# Nanobody designs against ribonuclease P protein component 1

A phenylalanine on a beta strand sits amid the site considered here on ribonuclease P protein component 1 from Sulfolobaceae. The binder is a 126-residue nanobody. Every structure, and every gain, loss or tie reported, is a computational estimate rather than a measurement.

Target sequence: MRKNNFSFYDLIGGHLKIIAYSDHSLVGREGTIIYESERTIVIKDKRTFFTIIKANGIYEIDFKGQHITISGEALGGKPVKRLR

Starting nanobody: QVQLVESGGGSVQAGGSLRLSCAASGNTSSIDAYGWFRQAPGKEREGVAALIVLADERYYADSVKGRFTVSLDNAKNTVYLQMNSLKPEDTALYYCAAVLHFIRLDEFNVNSYDYWGQGTQVTVSA

The two are predicted to dock like this:
Amino acid sequence: MRKNNFSFYDLIGGHLKIIAYSDHSLVGREGTIIYESERTIVIKDKRTFFTIIKANGIYEIDFKGQHITISGEALGGKPVKRLR
Amino acid sequence: QVQLVESGGGSVQAGGSLRLSCAASGNTSSIDAYGWFRQAPGKEREGVAALIVLADERYYADSVKGRFTVSLDNAKNTVYLQMNSLKPEDTALYYCAAVLHFIRLDEFNVNSYDYWGQGTQVTVSA
Repeated sequence: MRKNNFSFYDLIGGHLKIIAYSDHSLVGREGTIIYESERTIVIKDKRTFFTIIKANGIYEIDFKGQHITISGEALGGKPVKRLR
Repeated sequence: QVQLVESGGGSVQAGGSLRLSCAASGNTSSIDAYGWFRQAPGKEREGVAALIVLADERYYADSVKGRFTVSLDNAKNTVYLQMNSLKPEDTALYYCAAVLHFIRLDEFNVNSYDYWGQGTQVTVSA
């Protein structure tokens, strides 16, 4: 079950920071969300892009004035499906 | 395995336009990003434009912003670089590049791209 209502829409344009992740070298990386699928998010930091597997971590997200910490389990599915 | 073949280069006077094509073949459905790079004589290869395929996001070097446009025709697996208002400084060998399934991509770093074409020459006369 999703924990908050920012999933009304896709997360594109939000800011994401990796708090915990299976690849420890990515912890602390952050950027603007430019793409989201069922399993993945792509973030952009300046000229660098990272592909994140949602289930592999815990993330801090700022979107439309809301700030939350959320697990990949809670981010599952495409944004449109999360509204239903 | 991906093959990239550029075409569309040529000679044009300053202020003119050219459209470059990059035909991709092989495992094209797995391409996550395309890049356009260029190399002038005596200079290092530099990034010009990048296309992040799934996000449909396009990025440009500051020197070409507003003059160059990158696009993708998915049906033909062909990436285009429309070059307008060309300057003598744009004279270079232009390369198409691609990468499959990236974890990390530095958009204008040659080392982020695994597949490269042979290049097409663009010459802009004053």

Numbering runs sequentially along each chain, with no antibody scheme. Target residues are marked as such, and all others belong to the binder.

That phenylalanine is target F49. At the start, I52 and Y59 of CDR2 pack against it, as do F102, L105 and E107 of CDR3. The CDR3 backbone hydrogen-bonds to target R47, F49 and T51, while L54 and A55 rest on target Y35 and I34, respectively. Each design is built on the incumbent, the best sequence so far, and compared with it.

## 1. I52L, R58A, I103V

With I52L and R58A in CDR2 and I103V in CDR3, predicted affinity increases. L52 packs on target F49 as isoleucine did, and position 58 has no steady contact before or after. V103 keeps the backbone hydrogen bond to target T51 and adds packing on target L26. That hydrophobic contact may help, though no change is tested alone. This design becomes the incumbent.

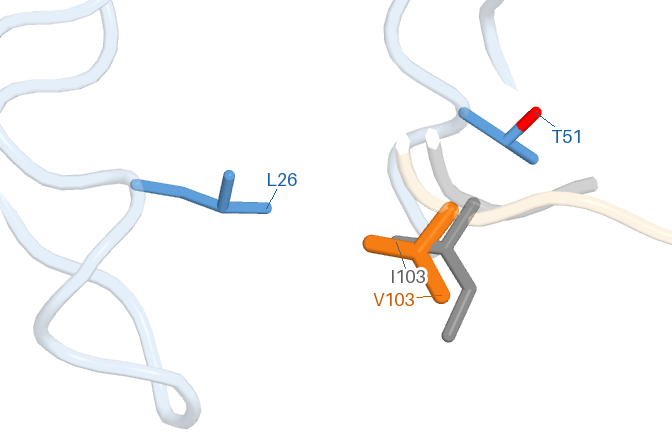
I103V beside target L26 and T51, with the old side chain gray, the new one orange and target residues blue. Dashes in these pictures mark polar contacts in a single prediction; some don't hold up in repeat predictions, and the text doesn't count them.

## 2. L54V, F102N, E107D

Computed binding goes down sharply with L54V, F102N and E107D, and no reliable pose emerges. In the incumbent, L54 rests on target Y35, F102 packs on target F49, and E107 forms a salt bridge with target R47. All three side chains shrink and asparagine replaces a ring with a polar amide, so lost reach and packing are plausible causes.

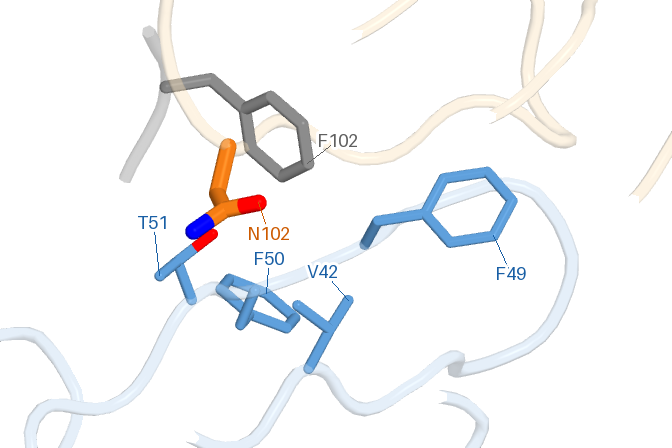
F102N overlaid on the incumbent's pose, with target V42, F49, F50 and T51.

## 3. L54F, E57K

The CDR2 pair L54F and E57K makes a better predicted binder. Leucine reached only target Y35, whereas F54 also covers target V42, suggesting that a larger ring suits this hydrophobic patch. K57 grazes target I12 and I34, where glutamate had no steady contact. The gain comes despite D62 losing a salt bridge to target R47. Both changes carry forward.

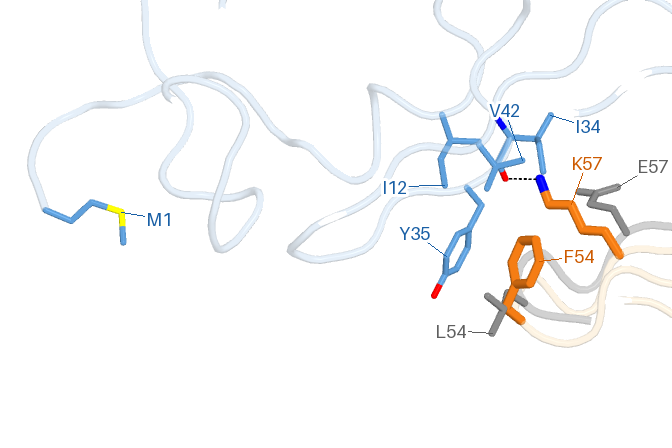
L54F and E57K with target M1, I12, I34, Y35 and V42.

## 4. L52T, L105R, F108M

Combining L52T, L105R and F108M makes predicted affinity fall steeply, leaving the binder's placement uncertain. Both leucines packed on target F49, and F108 lay against target R47. Threonine offers less hydrophobic surface, while arginine brings positive charge to an already basic region. Either could disturb the packing around target F49.

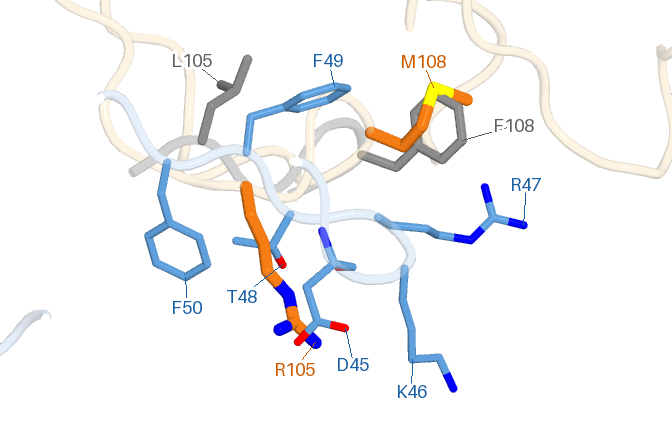
L105R and F108M overlaid on the incumbent's pose, with target D45 through F50.

## 5. L52R, K57R, L105I

The design carrying L52R, K57R and L105I ranks far worse and has no dependable pose. K57 had only a glancing contact to lose, but L52R places a charge where leucine met target F49. Isoleucine at 105 stays hydrophobic, yet branches next to a backbone that hydrogen-bonds to the same target residue, so its shape may fit less well.

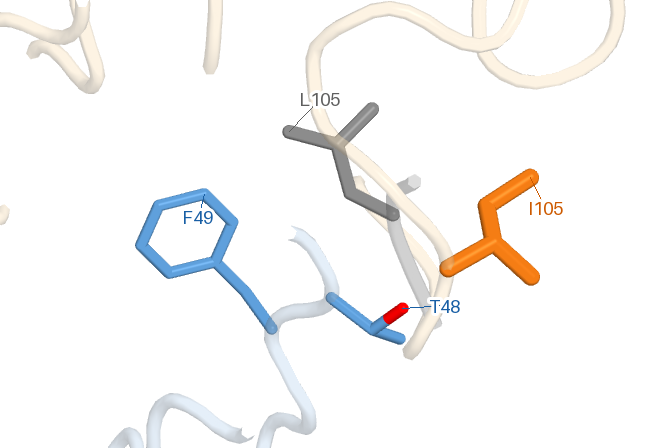
L105I overlaid on the incumbent's pose, with target T48 and F49.

## 6. A55F, Y59W, L105I

A55F, Y59W and L105I together bring a large decrease in predicted affinity, and the complex cannot be modelled with confidence. In the incumbent, A55 sits against target Y35, and Y59 against target K44 and F49. Larger rings could crowd both spots, although the recurrence of L105I offers another explanation.

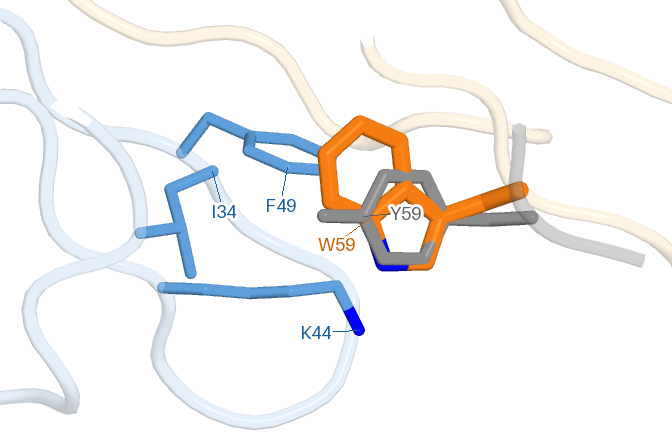
Y59W with target I34, K44 and F49.

## 7. D106L, F108A

Changing CDR3 by D106L and F108A yields a much poorer predicted binder, with no trustworthy pose. D106 packed on target T48 and hydrogen-bonded to it, and leucine has no polar side-chain group to offer. Alanine removes most of the surface that F108 laid against target R47. Together they probably loosen this end of the loop.

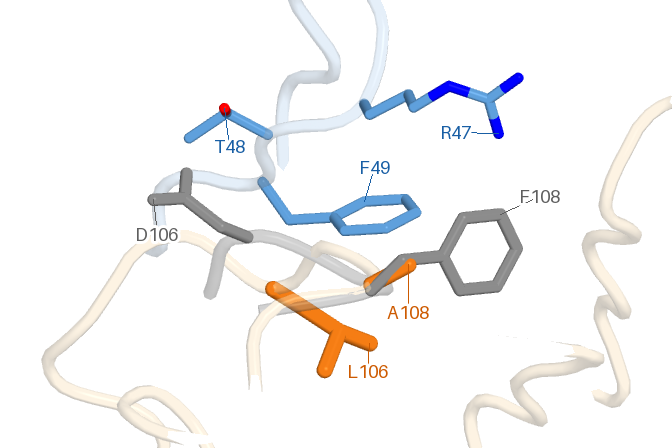
D106L and F108A overlaid on the incumbent's pose, with target R47, T48 and F49.

## 8. D56N, E107W, F108M

Predicted affinity rises with D56N, E107W and F108M. Position 56 makes no steady contact in either form. W107 keeps the backbone hydrogen bond to target R47 and the packing on target R47 and F49, but gives up glutamate's salt bridge. D106 takes over that role, trading its hydrogen bond to target T48 for packing and a salt bridge with target R47. M108 also packs on the arginine.

Tryptophan's broad ring may suit the neighbouring arginine and phenylalanine while aspartate supplies the countercharge. F108M evidently is tolerated here, which points suspicion in design 4 toward its other changes. This is the new incumbent.

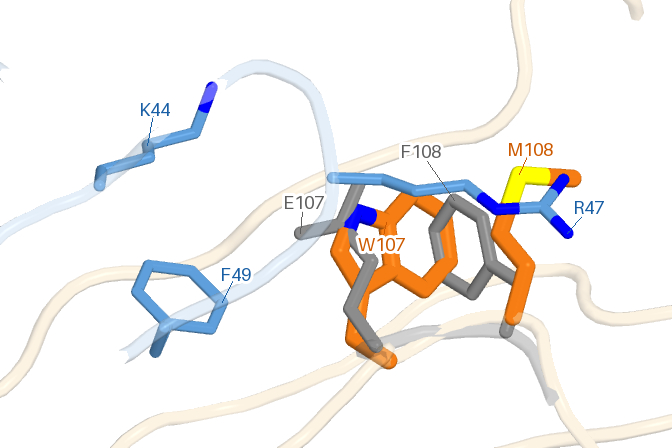
E107W and F108M with target K44, R47 and F49.

## 9. I31V, N109D, N111K

I31V in CDR1, with N109D and N111K in CDR3, leaves computed binding about level. None of these positions touches the target steadily before or after, so the new charges have no evident partner there. The incumbent stays.

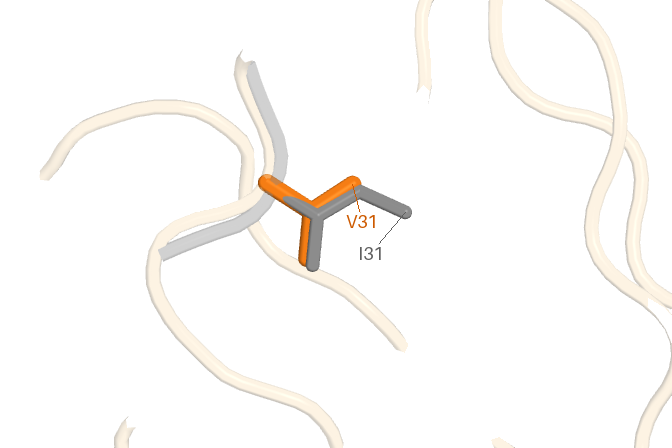
I31V, with no target residue close enough to be drawn.

## 10. F54Q, A55S, F102Y

After F54Q, A55S and F102Y, predicted affinity decreases greatly and the pose is unresolved. Each change adds polarity at a nonpolar contact: F54 on target Y35 and V42, A55 on target Y35, and F102 on target F49. Burying amides or hydroxyls without hydrogen-bond partners is costly, which may explain the loss.

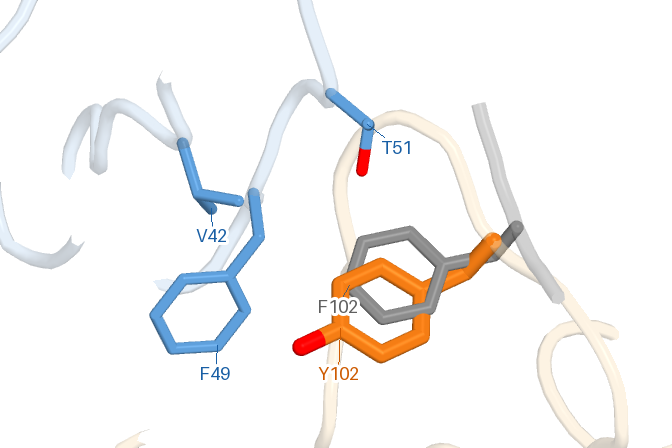
F102Y overlaid on the incumbent's pose, with target V42, F49 and T51.

## 11. F102L, L105T

The pair F102L and L105T ranks much worse, with no convincing placement on the target. Both original residues pack on target F49 and anchor the CDR3 backbone, F102 to target T51 and L105 to target F49. Smaller side chains can still make backbone hydrogen bonds, so weakened packing is the likelier starting point of the trouble.

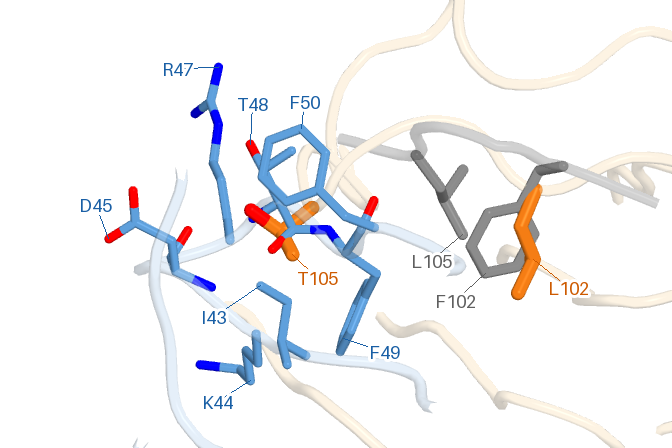
L105T and F102L overlaid on the incumbent's pose, with target I43, K44, D45 and R47 through F50.

## 12. F102Y, L105V, D106G

Computed binding goes far down when F102Y, L105V and D106G are combined, and no firm pose is found. Tyrosine adds a hydroxyl and valine shortens the side chain at positions that packed on target F49. Glycine removes the salt bridge to target R47 and makes the loop more flexible. Any of these could contribute.

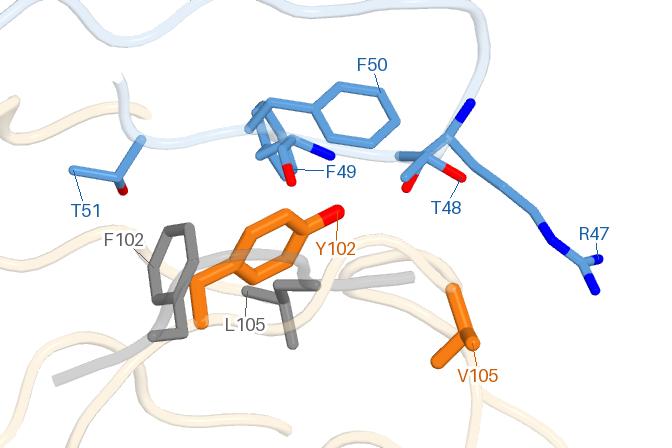
F102Y and L105V overlaid on the incumbent's pose, with target R47 through T51.

## 13. H101R, N109D, V110T

With H101R, N109D and V110T, predicted affinity is essentially unchanged. These CDR3 positions flank the contacting stretch from 102 to 108, and neither old nor new residues engage the target steadily. Membership of the loop alone does not seem to make a position important. The changes are not kept.

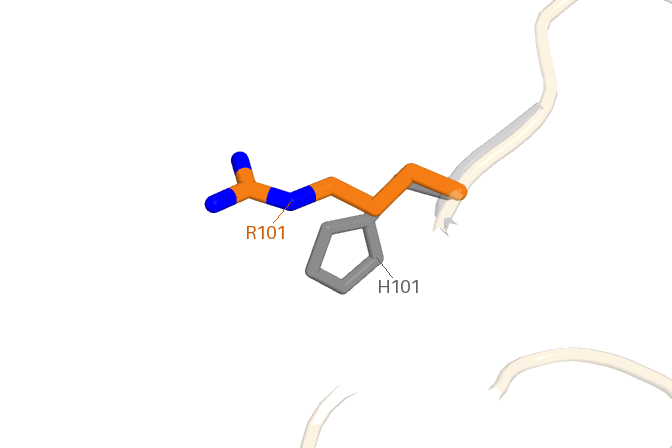
H101R, with no target residue near enough to show.

## 14. A55S, K57R, F102Y

A55S, K57R and F102Y produce a far poorer predicted binder that lacks a credible pose. In the incumbent, A55 packs on target Y35, K57 on target I34 and F102 on target F49. The changes look conservative, but F102Y also accompanies the large losses in designs 10 and 12. Its hydroxyl may fit badly, though it is never isolated.

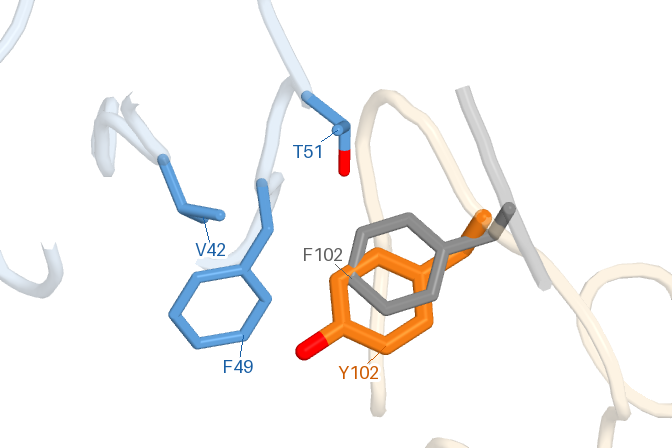
F102Y overlaid on the incumbent's pose, beside target V42, F49 and T51.

## 15. F102H, L105Q, M108H

Predicted affinity falls heavily with F102H, L105Q and M108H, and the binding mode becomes uncertain. Polar groups replace the hydrophobic side chains at 102 and 105 that met target F49, and the methionine that lay on target R47. Histidine retains a ring at 102, but a smaller, more polar one that probably substitutes poorly.

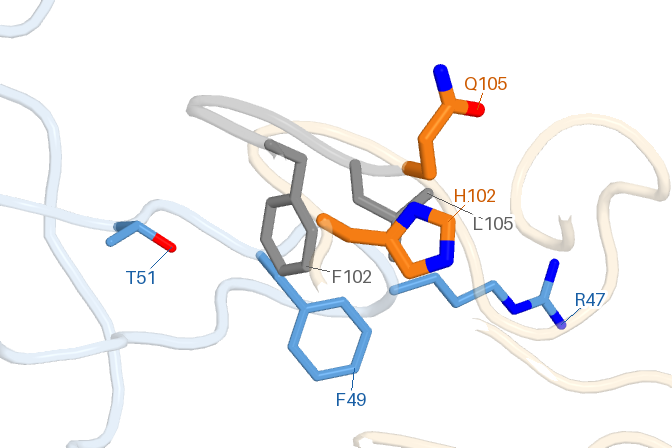
L105Q and F102H with target R47, F49 and T51.

## 16. F54I, F102E, R104Y

The combination of F54I, F102E and R104Y ranks far worse, with no reliable complex modelled. R104 packed on target T48 and F50 close to the like charge of target R29, so tyrosine might relieve repulsion. Any such benefit could be hidden by placing glutamate against target F49 and removing the ring that covered target Y35 and V42.

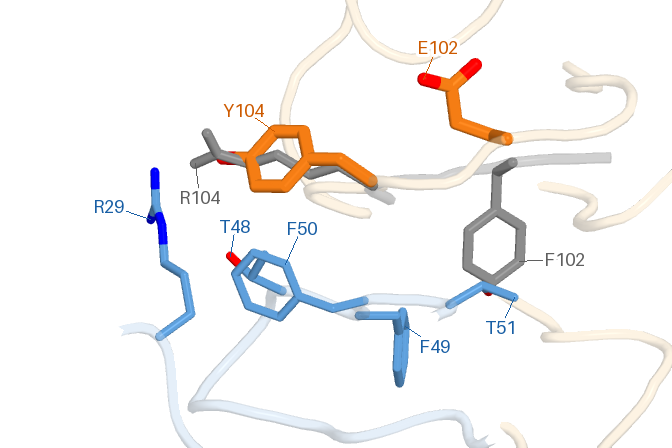
R104Y and F102E with target R29 and T48 through T51.

## 17. L52I, Y59S, D106N

L52I, Y59S and D106N make predicted affinity decrease. I52, the starting residue, still packs on target F49. Serine only brushes target K44 and F49, where tyrosine packed against both. N106 loses the salt bridge and makes just slight contact with target R47 and T48. The pose survives, and the lost ring and charge are plausible reasons for the decline.

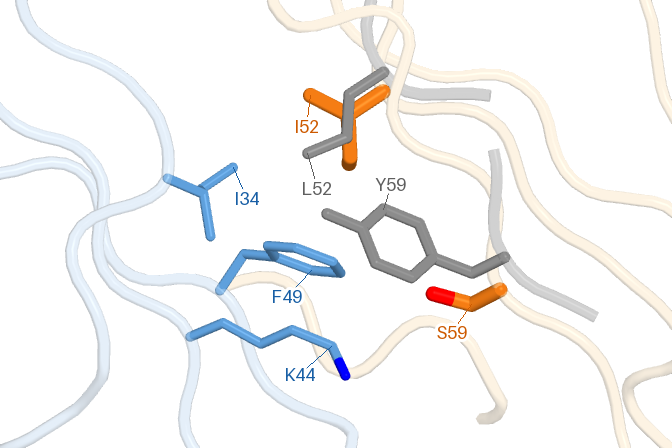
Y59S and L52I with target I34, K44 and F49.

## 18. L52N, F102L, R104Y

Introducing L52N, F102L and R104Y sends computed binding steeply down, leaving the pose in doubt. Target F49 faces a polar residue at 52 and loses its aromatic partner at 102. R104Y, at the contact with target T48 and F50, again comes with a change to F102, so its own effect remains unknown.

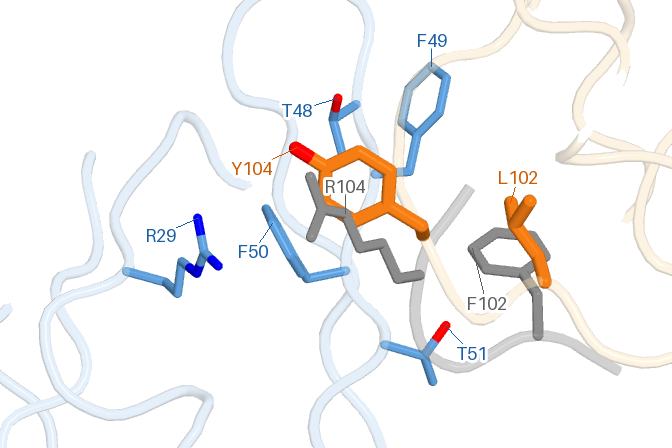
R104Y and F102L overlaid on the incumbent's pose, with target R29 and T48 through T51.

## 19. F54I, Y59V, F102S

F54I, Y59V and F102S give a much poorer predicted binder, though a pose is retained. I54 keeps target Y35 but exchanges target V42 for target T40. V59 holds target F49 and loses target K44. S102 only grazes target T51, without the backbone hydrogen bond or the packing on target F49, and R104 slips off target T48. This suggests that the ring at 102 also helps seat the surrounding loop.

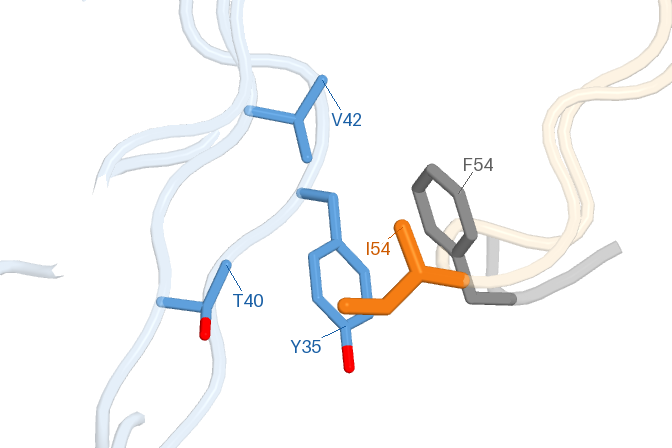
F54I with target Y35, T40 and V42.

## What the predictions favor

Design 8 is the best overall, a far better predicted binder than the start, with a confidently modelled interface. It carries I52L, L54F, D56N, E57K, R58A, I103V, E107W and F108M.

Final nanobody: QVQLVESGGGSVQAGGSLRLSCAASGNTSSIDAYGWFRQAPGKEREGVAALLVFANKAYYADSVKGRFTVSLDNAKNTVYLQMNSLKPEDTALYYCAAVLHFVRLDWMNVNSYDYWGQGTQVTVSA

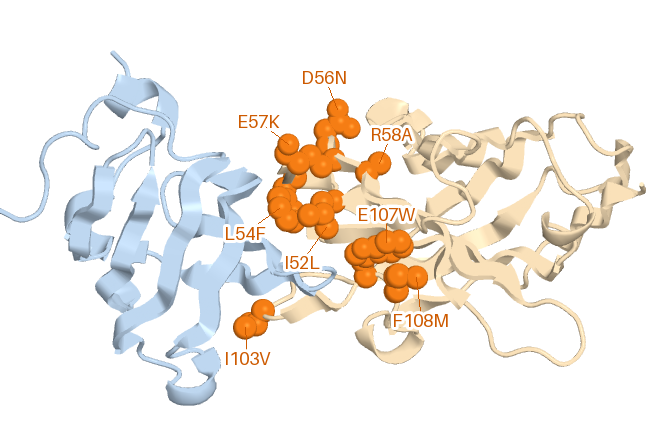
The whole final complex, with the target pale blue, the binder pale orange and side chains that differ from the start as orange spheres.

The predictions favor surrounding target F49 with hydrophobic and aromatic side chains: L52, Y59, F102, L105 and W107. Beneath that packing, the backbone at 102, 103, 105 and 107 hydrogen-bonds to target T51, F49 and R47. Target R47 is best served by an acid at 106, with tryptophan and methionine packed alongside. In CDR2, the favored arrangement has phenylalanine at 54 over target Y35 and V42, alanine at 55, and lysine at 57 against target I34.

Because changes always come in groups, individual preferences are inferences. The clearest pattern is that every design replacing F102 or L105 ranks far worse, even with similar residues. Also avoid polar side chains at 52, shrinking 54 or 59, and removing the charge at 106. The changes tried at 31, 101 and 109 to 111, which make no steady target contact, leave predicted affinity much the same.